# A nanobody interface on a Balneolaceae receiver domain

The site on this response regulator receiver domain-containing protein from Balneolaceae posed a problem of polar chemistry. Its helices and loops presented flexible glutamates and glutamines, which need hydrogen-bond partners to replace the water they lose on burial. A binder had to satisfy these groups while also covering nonpolar side chains, including a phenylalanine near the C terminus.

Target sequence: MEVIMAKKIMLVEDDPLLAIVEEKLITKLGYKVVGKAQSGEEALRIISEIDPDIVIMDVQLAGDLDGIETTLQLHEKHQELPVIFLSGDDNAHVLHRAKQAGCIDFLLKPVSLGALSEPLEKAVKTLSSQTNFAA

Starting nanobody (VHH): EVQLVESGGGVVQPGRSLRLSCAASGFTFSEYLMHWVRQAPGKGLEWIGNIGRLGTTKYNPSLKSLVTISRDDSTNTLYLQMNSLRAEDTAIYYCARSKYGIPLIDYWGKGTLVTVSS

In silico complex, binder last:
């Protein structure tokens, strides 16, 4: 029986082949993918049901919302939920929008095992800090 | 530099209302989650509530009926309205900010003292 509970990841990626690759990388790093969505609208619904620990969010999604707009709405109800963005584009406008929405990190696609490791560890550390009002 | 400056504290009689303000500068106020926290004499920090960038509020359940948090992004000001004040509301009241997705207060104001006393 496992001694340590794996952190629960929501993966939001509109390309199903990339989602398969990304899930394998996440799993290899010791995390558990507990939900997947291809659109912002679907992600918002699923996240409210499964209560993940961390969201990995593609900026470009199917449907009417991109990943940044999805994160803005997500954070209205889940103010402290860490988000890591994935994007094929890192121009200044995209980076500015991502930072405004609130994220742990922003990664260029395609992602590697090494590139995902540090942002996920940072997200886990942030979750440990959620009780700072206890002082 | 980031600054959060609370005002509106002082001595008030029980049963009265009081509105605290927090003037923010040195950052893009409209992008941050803003909090009110208080510390009564000899007690730990007590979270009062927060308000998000779209105006959505969350409150400590024990204070929910007594307080209202609002923000005015055009003046970079956070407000705390307190009603029907009681002696136990005597505390230092702090304005604080955090980023979405990072559940850590990264900056605190100096606080303003509210004393509820006859």
């Amino acid at each position: 029986m496992e001694v340590i509970m794996a952190k629960k990841i929501m993966l939001v990626e509109d390309d199903p082949l990339l989602a398969i690759v990304e899930e394998k990388l996440i799993t290899k790093l010791g995390y558990k993918v507990v939900g997947k969505a291809q659109s912002g609208e679907e992600a918002l619904r699923i996240i409210s049901e499964i209560d993940p620990d961390i969201v990995i969010m593609d900026v470009q999604l199917a449907g009417d919302l991109d990943g940044i707009e999805t994160t803005l709405q997500l954070h209205e109800k889940h103010q402290e939920l860490p988000v890591i963005f994935l994007s094929g584009d890192d121009n200044a406008h995209v980076l500015h929008r991502a930072k405004q929405a609130g994220c742990i990190d922003f990664l260029l696609k395609p992602v590697s095992l090494g590139a995902l490791s540090e942002p996920l560890e940072k997200a886990v550390k942030t979750l440990s800090s959620q009780t700072n009002f206890a002082a | 530099e980031v600054q959060l400056v609370e005002s509106g504290g002082g001595v008030v009689q029980p049963g009265r209302s009081l509105r605290l303000s927090c003037a923010a500068s040195g950052f893009t106020f409209s992008e941050y989650l803003m909090h009110w926290v208080r510390q009564a004499p000899g007690k730990g920090l007590e979270w009062i509530g927060n308000i998000g960038r779209l105006g959505t509020t969350k409150y400590n359940p024990s204070l929910k009926s007594l307080v209202t948090i609002s923000r005015d992004d055009s003046t970079n000001t956070l407000y705390l309205q307190m009603n029907s004040l009681r002696a136990e509301d005597t505390a230092i009241y702090y304005c604080a900010r955090s980023k979405y997705g990072i559940p850590l207060i990264d900056y605190w104001g100096k606080g303003t003292l509210v004393t509820v006393s006859s």

All structures and outcomes described here were computed with a structural model, so they are plausible predictions that no experiment has checked. Numbering runs sequentially along each chain and follows no antibody scheme.

In the starting design, CDR1 residues E31 and L33 met target Q100 and Q79, respectively. In CDR2, N50 hydrogen-bonded to target Q79, R53 reached target L72 and the backbone of Q100 and A101, and L54 rested on target E76. CDR3 lay against target H75, Q79, E80 and T126, while its I105 joined framework residues V37 and W47 around target F133. Each mutant was made from the best design so far and compared with it.

## Around target Q79 and E80

The first mutant combined K58R in CDR2 with G101I in CDR3 and ranked lower than the start. Binder K58 had only grazed target Q79, whereas G101 had formed a backbone-to-backbone hydrogen bond with it. The mutant could not be placed reliably. A branched side chain may have obstructed that close backbone approach, but neither substitution was tested alone.

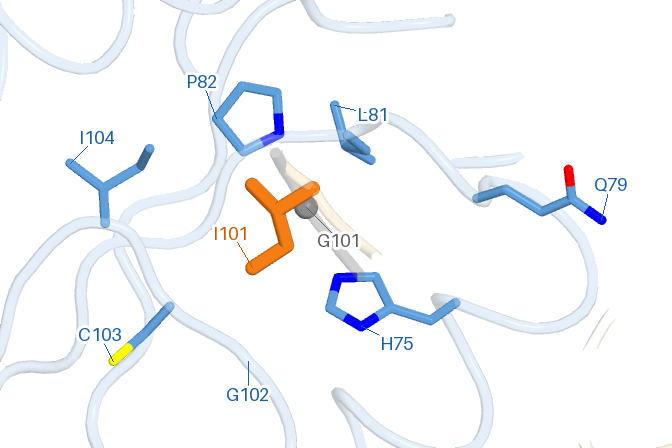
G101I is shown with the old residue in gray, the new side chain in orange and target residues, including H75, Q79 and L81, in blue. These views use one predicted model apiece and draw its polar contacts as dashes; the description keeps to bonds found in a majority of the models.

The CDR3 pair I102L and P103N was predicted to be neutral and was not kept. Leucine packed against target I104, which isoleucine had only brushed. Asparagine retained proline's contact with target E80 and replaced its packing on T126 with a hydrogen bond to that residue's backbone. Binder E31 meanwhile lost its hold on target Q100, so gains and losses may have cancelled.

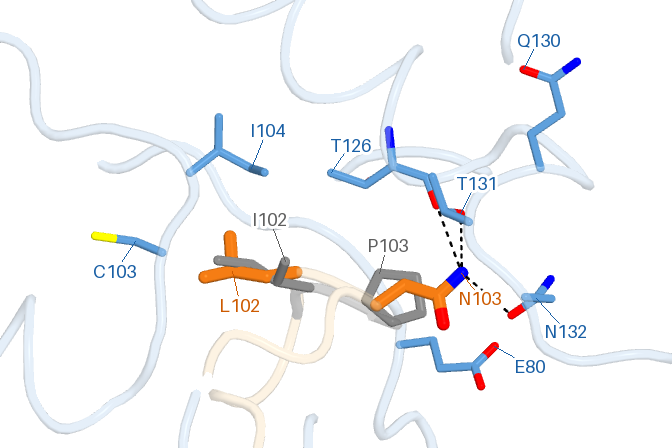
I102L and P103N appear with target E80, C103, I104 and T126.

L33K in CDR1 together with T56I in CDR2 was expected to hurt. Binder L33 had leaned on target Q79, and T56 had lain at the fringe of E76 and Q79. No dependable pose emerged, so the cost of putting a charge in place of leucine remained only a possible explanation.

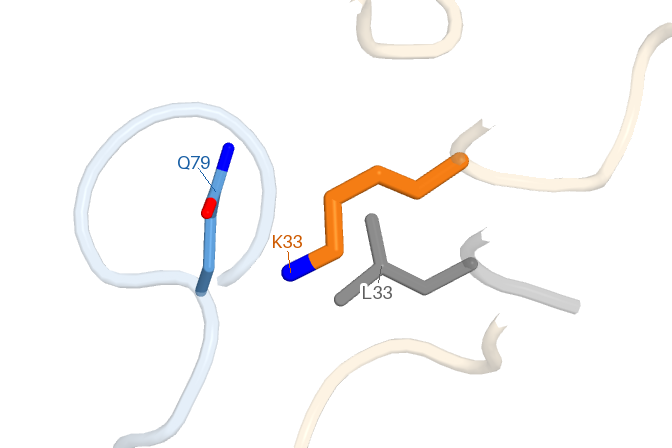
L33K is drawn beside target Q79.

## The helical surface at target H75, E76 and Q100

G52A in CDR2 ranked higher and became the best design so far. Glycine had made no lasting contact, but the new methyl group sat against target E76. The backbones of binder G55 and T56 gained hydrogen bonds to E76, and T56 also packed against it. Binder R53 lost its bond to the target A101 backbone, and Y100 its contact with target Q79. Alanine probably steadied the turn in a shape that suited the glutamate, whose carboxylate is a good acceptor for backbone NH groups.

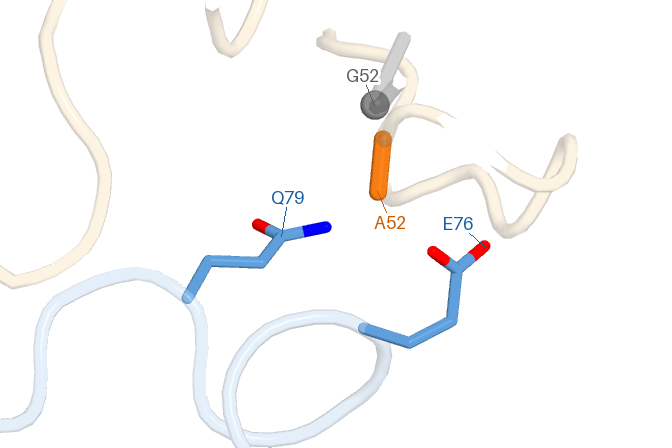
G52A is shown with target E76 and Q79.

On this new background, the predicted effect of Y100P in CDR3 was negative. Proline touched target H75 as tyrosine had, and the backbone of binder R53 gained a hydrogen bond to target E76. These contacts did not explain the decline.

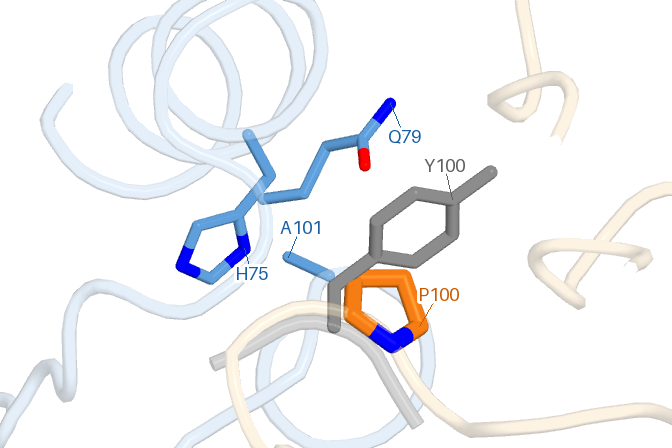
Y100P appears alongside target H75, Q79 and A101.

E31Y in CDR1 left the ranking about the same and was set aside. Glutamate had both packed against target Q100 and hydrogen-bonded to it, while tyrosine kept only the packing. Its broader surface may have made up for the missing bond.

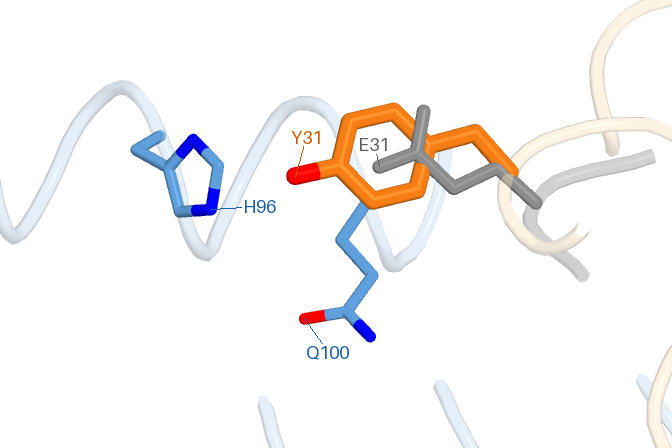
E31Y is drawn with target H96 and Q100.

The CDR2 substitution T56G was predicted to be deleterious. Threonine had engaged target E76 through its backbone, its hydroxyl group and packing. Glycine kept the backbone bond and added one to target Q79, but this apparently could not replace a side chain that both covered the glutamate and bonded to it.

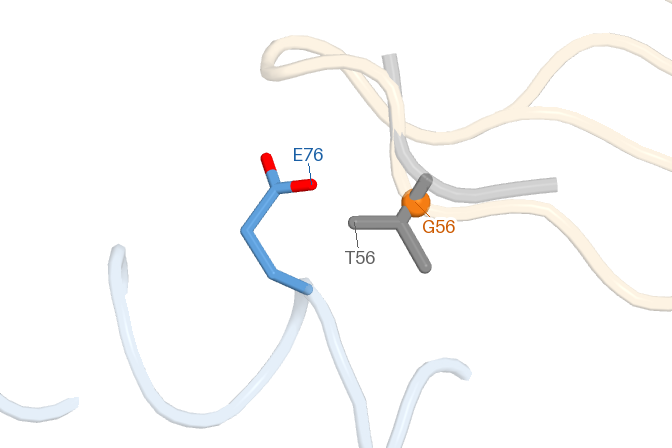
T56G is shown next to target E76.

A mutant carrying A52H and G55K in CDR2 ranked far lower. Binder A52 had fitted against target E76 while the G55 backbone bonded to it, and the new sequence had no trustworthy pose. Position 52 may have had room for a methyl group but not a ring, or the turn may have needed glycine at 55.

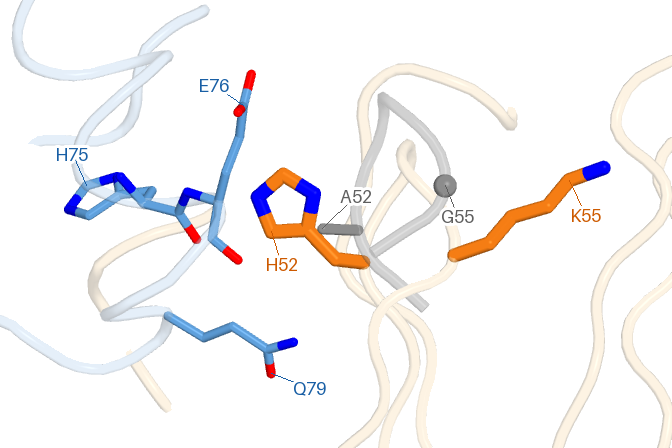
A52H and G55K appear with target H75, E76 and Q79.

With L33F in CDR1 and L54S in CDR2, the nanobody was expected to be a much weaker binder. The leucines had covered target Q79 and E76, respectively, and L54 had also bonded to E76 through its backbone. Crowding by phenylalanine and loss of nonpolar cover with serine were both plausible, but the modelled complex was too uncertain to distinguish them.

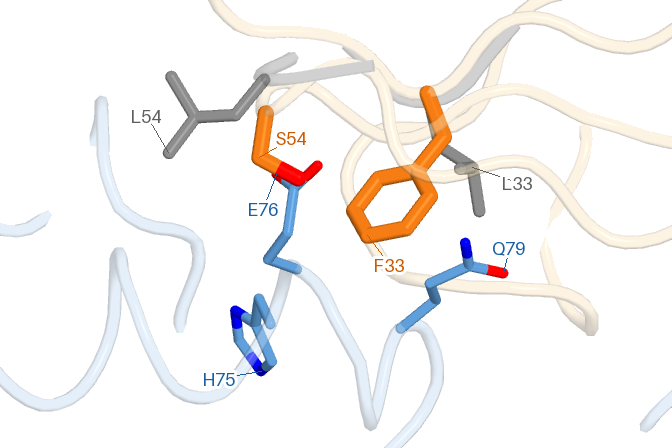
L33F and L54S are laid onto the earlier design's pose, with target H75, E76 and Q79.

## Target E80 and the C-terminal segment

Combining Y100P with L104G in CDR3 was predicted to be beneficial, and both were carried forward. Binder L104 had lacked a steady contact, whereas the G104 backbone hydrogen-bonded to target E80. Proline preserved the contact with target H75. Elsewhere, binder H35 gained packing on target F133, W47 reached target A134, and the R53 backbone bonded to target E76. Because Y100P alone had ranked lower on the same background, L104G made the difference, perhaps by letting the backbone approach E80. Whether glycine needed the proline was not tested.

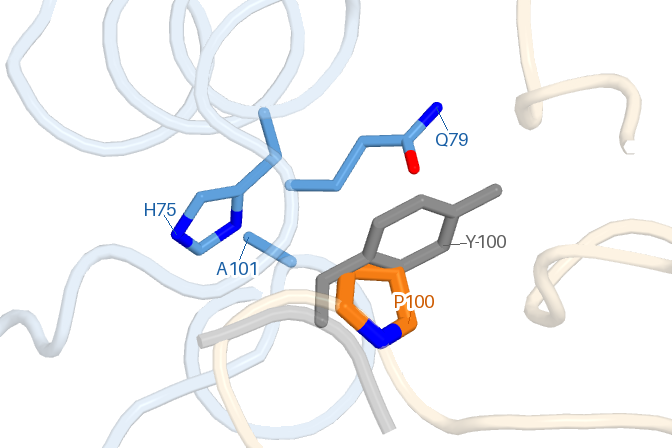
Y100P is shown with target H75, Q79 and A101.

P103G, in the same loop, ranked lower. Proline had nestled against target T126, S129 and Q130, but glycine only skimmed T126. Binder G104 lost its bond to target E80, and H35 its contact with target F133. New contacts from binder R53 to target H75 and from binder I102 to target G102 did not compensate. The ring probably supplied both packing surface and loop rigidity.

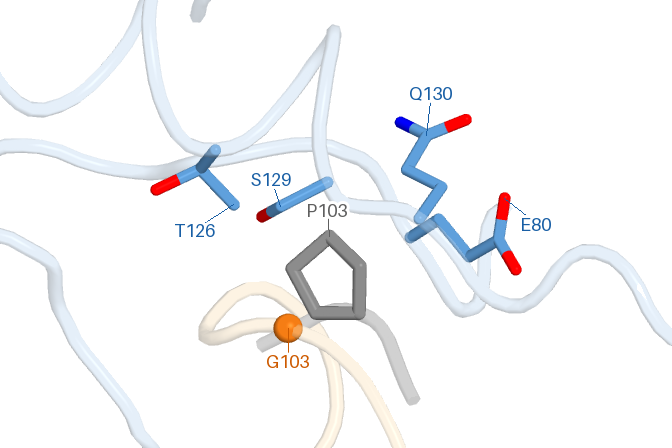
P103G is drawn among target E80, T126, S129 and Q130.

E31Y in CDR1 paired with K58P in CDR2 was expected to help, and this mutant became the best design so far. Tyrosine here retained both the packing and the hydrogen bond with target Q100. Binder K58 had bonded to the target K77 backbone and touched Q79, while proline instead rested on target A134, a suitably nonpolar partner. The earlier neutral result for E31Y pointed toward K58P, although the background had since changed and the credit remained uncertain.

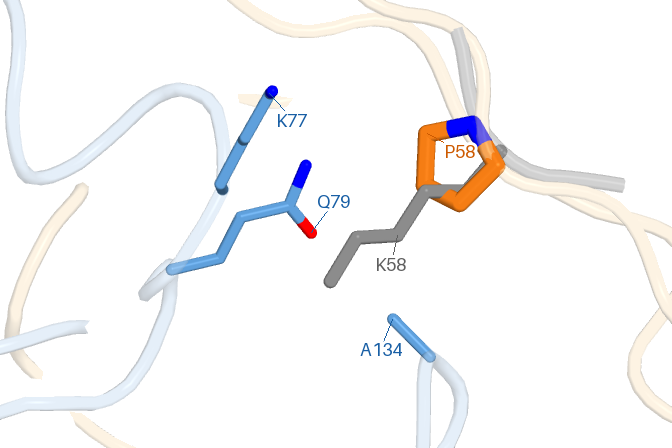
K58P appears with target K77, Q79 and A134.

## The CDR loops across target L72 to E80

For R53N in CDR2, the predicted effect was negative. Arginine had stretched along target L72 and hydrogen-bonded to the target Q100 backbone. Asparagine kept only the main-chain bond to target E76, probably because it was too short to span the same distance.

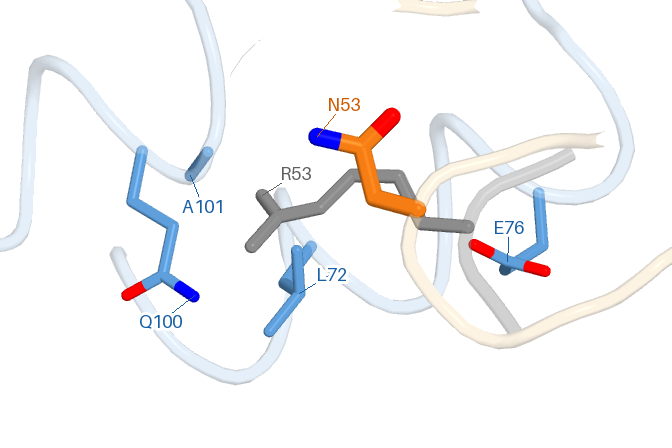
R53N is shown with target L72, E76, Q100 and A101.

H35T in CDR1 with G104Q in CDR3 was predicted to be strongly deleterious. Threonine lost histidine's contact with target F133, and glutamine exchanged the backbone bond to target E80 for packing and a hydrogen bond at S129. Binder P58 left target A134 and P103 left target S129, while binder L45 met F133 and both A52 and P58 met Q79. Such scattered changes suggested a shifted, less favorable fit, which could not be assigned to either substitution alone.

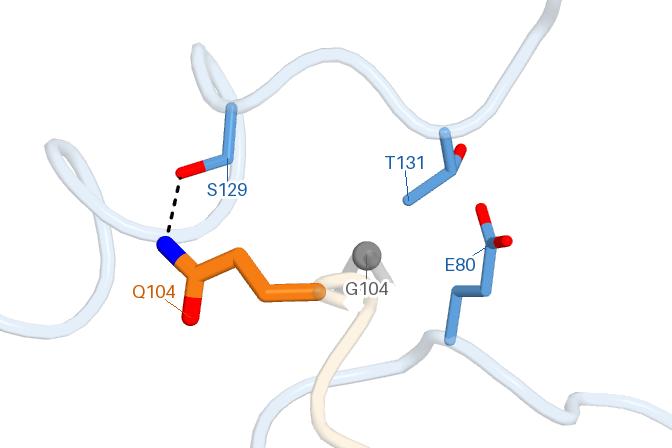
G104Q is drawn with target E80, S129 and T131.

The CDR2 mutant with N50R and L54Q ranked far lower. Binder N50 had hydrogen-bonded to target Q79, and L54 had held target E76 through packing and its backbone. The new complex could not be modelled with confidence. Arginine may have been too long for the space beside Q79, or glutamine a poor replacement for leucine's nonpolar surface.

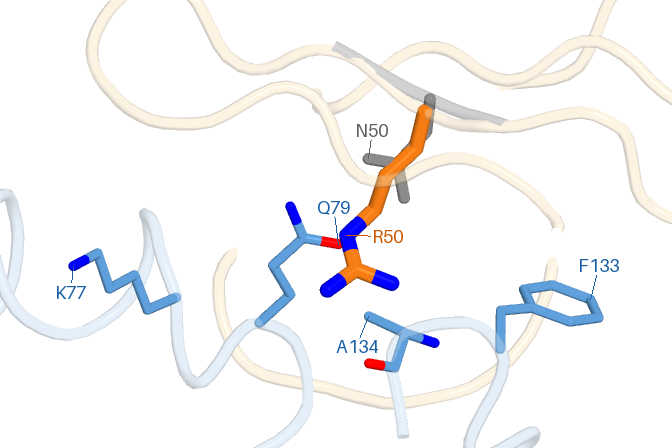
N50R is overlaid on the earlier design's pose, with target K77, Q79, F133 and A134.

Together, L54R and G55H in CDR2 were expected to hurt considerably. Arginine preserved leucine's packing and backbone bond with target E76, but histidine lost glycine's bond and scarcely reached that residue. Binder R53 also slipped off target L72. The pattern suggested a distorted turn, for which a positive charge near the glutamate was no remedy.

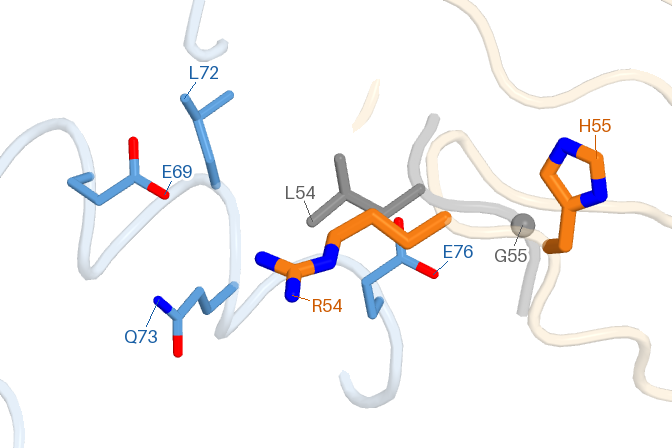
L54R and G55H appear with target E69, L72, Q73 and E76.

Introducing R53Y and L54F into CDR2 had a strongly negative predicted effect. The original pair had engaged target L72, E76 and the Q100 backbone, whereas the mutant's placement was unresolved. Adjacent aromatic rings may have been too bulky and rigid to reproduce that fit.

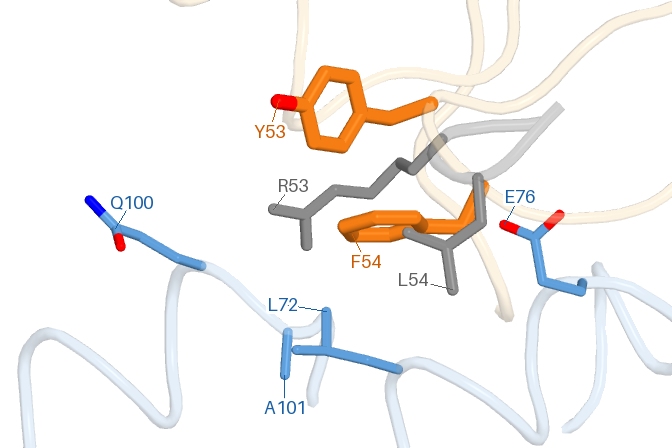
R53Y and L54F are placed on the earlier design's pose, with target L72, E76, Q100 and A101.

The CDR3 mutant with G101L and G104Y was expected to be a far weaker binder. The glycines had made backbone hydrogen bonds to target Q79 and E80, respectively, and no credible pose was found without them. Large side chains probably kept the loop from lying close to the target, though their separate effects were unknown.

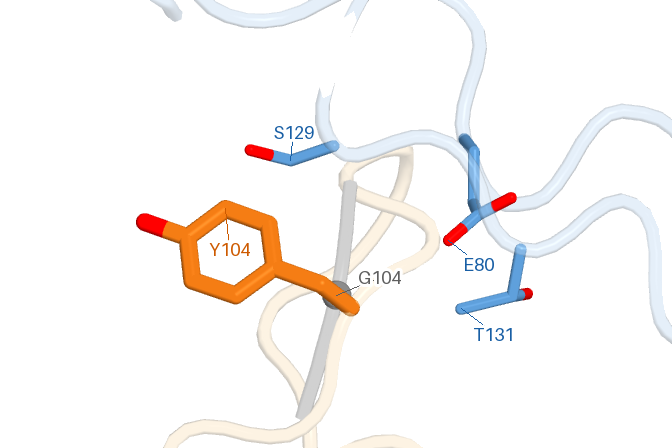
G104Y is superimposed on the earlier design's pose, with target E80, S129 and T131.

## The whole interface

The best design overall carried E31Y, G52A, K58P, Y100P and L104G. It ranked far higher than the start, and its interface was predicted with confidence.

Final sequence: EVQLVESGGGVVQPGRSLRLSCAASGFTFSYYLMHWVRQAPGKGLEWIGNIARLGTTPYNPSLKSLVTISRDDSTNTLYLQMNSLRAEDTAIYYCARSKPGIPGIDYWGKGTLVTVSS

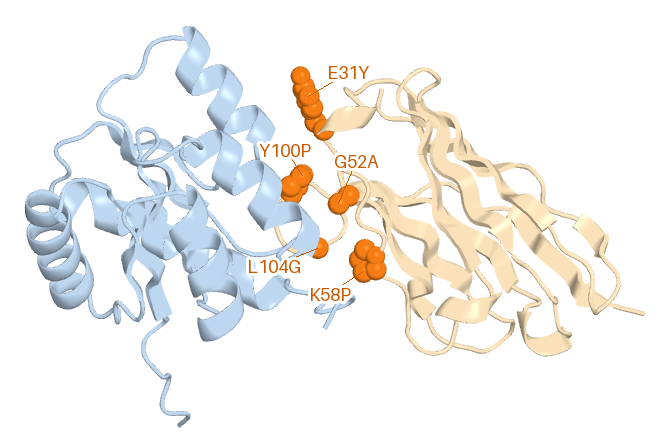
The final complex shows the target in pale blue, the binder in pale orange and the side chains that differ from the start as orange spheres.

The predictions favored a binder that met this target's polar residues with its own backbone. Around target E76, that meant a CDR2 turn with a small alanine at 52, a long arginine at 53, leucine at 54, glycine at 55 and a hydroxyl-bearing threonine at 56. At target Q79 and E80, it meant glycines at binder positions 101 and 104, supported by nonpolar L33 and the amide of N50. Rings supplied much of the surrounding packing: binder Y31 on target Q100, P100 on H75, P103 on T126, S129 and Q130, and H35, W47 and P58 over F133 and A134.

The predictions disfavored shortening binder R53, removing the side chain of T56 or P103, and introducing P100 while leucine remained at 104. They also argued against bulk at binder positions 52, 55, 101 and 104 and against replacing L33 or L54, although that evidence came mostly from paired substitutions. Overall, they favored small residues where the loops approached the target most closely, with larger side chains packing around them.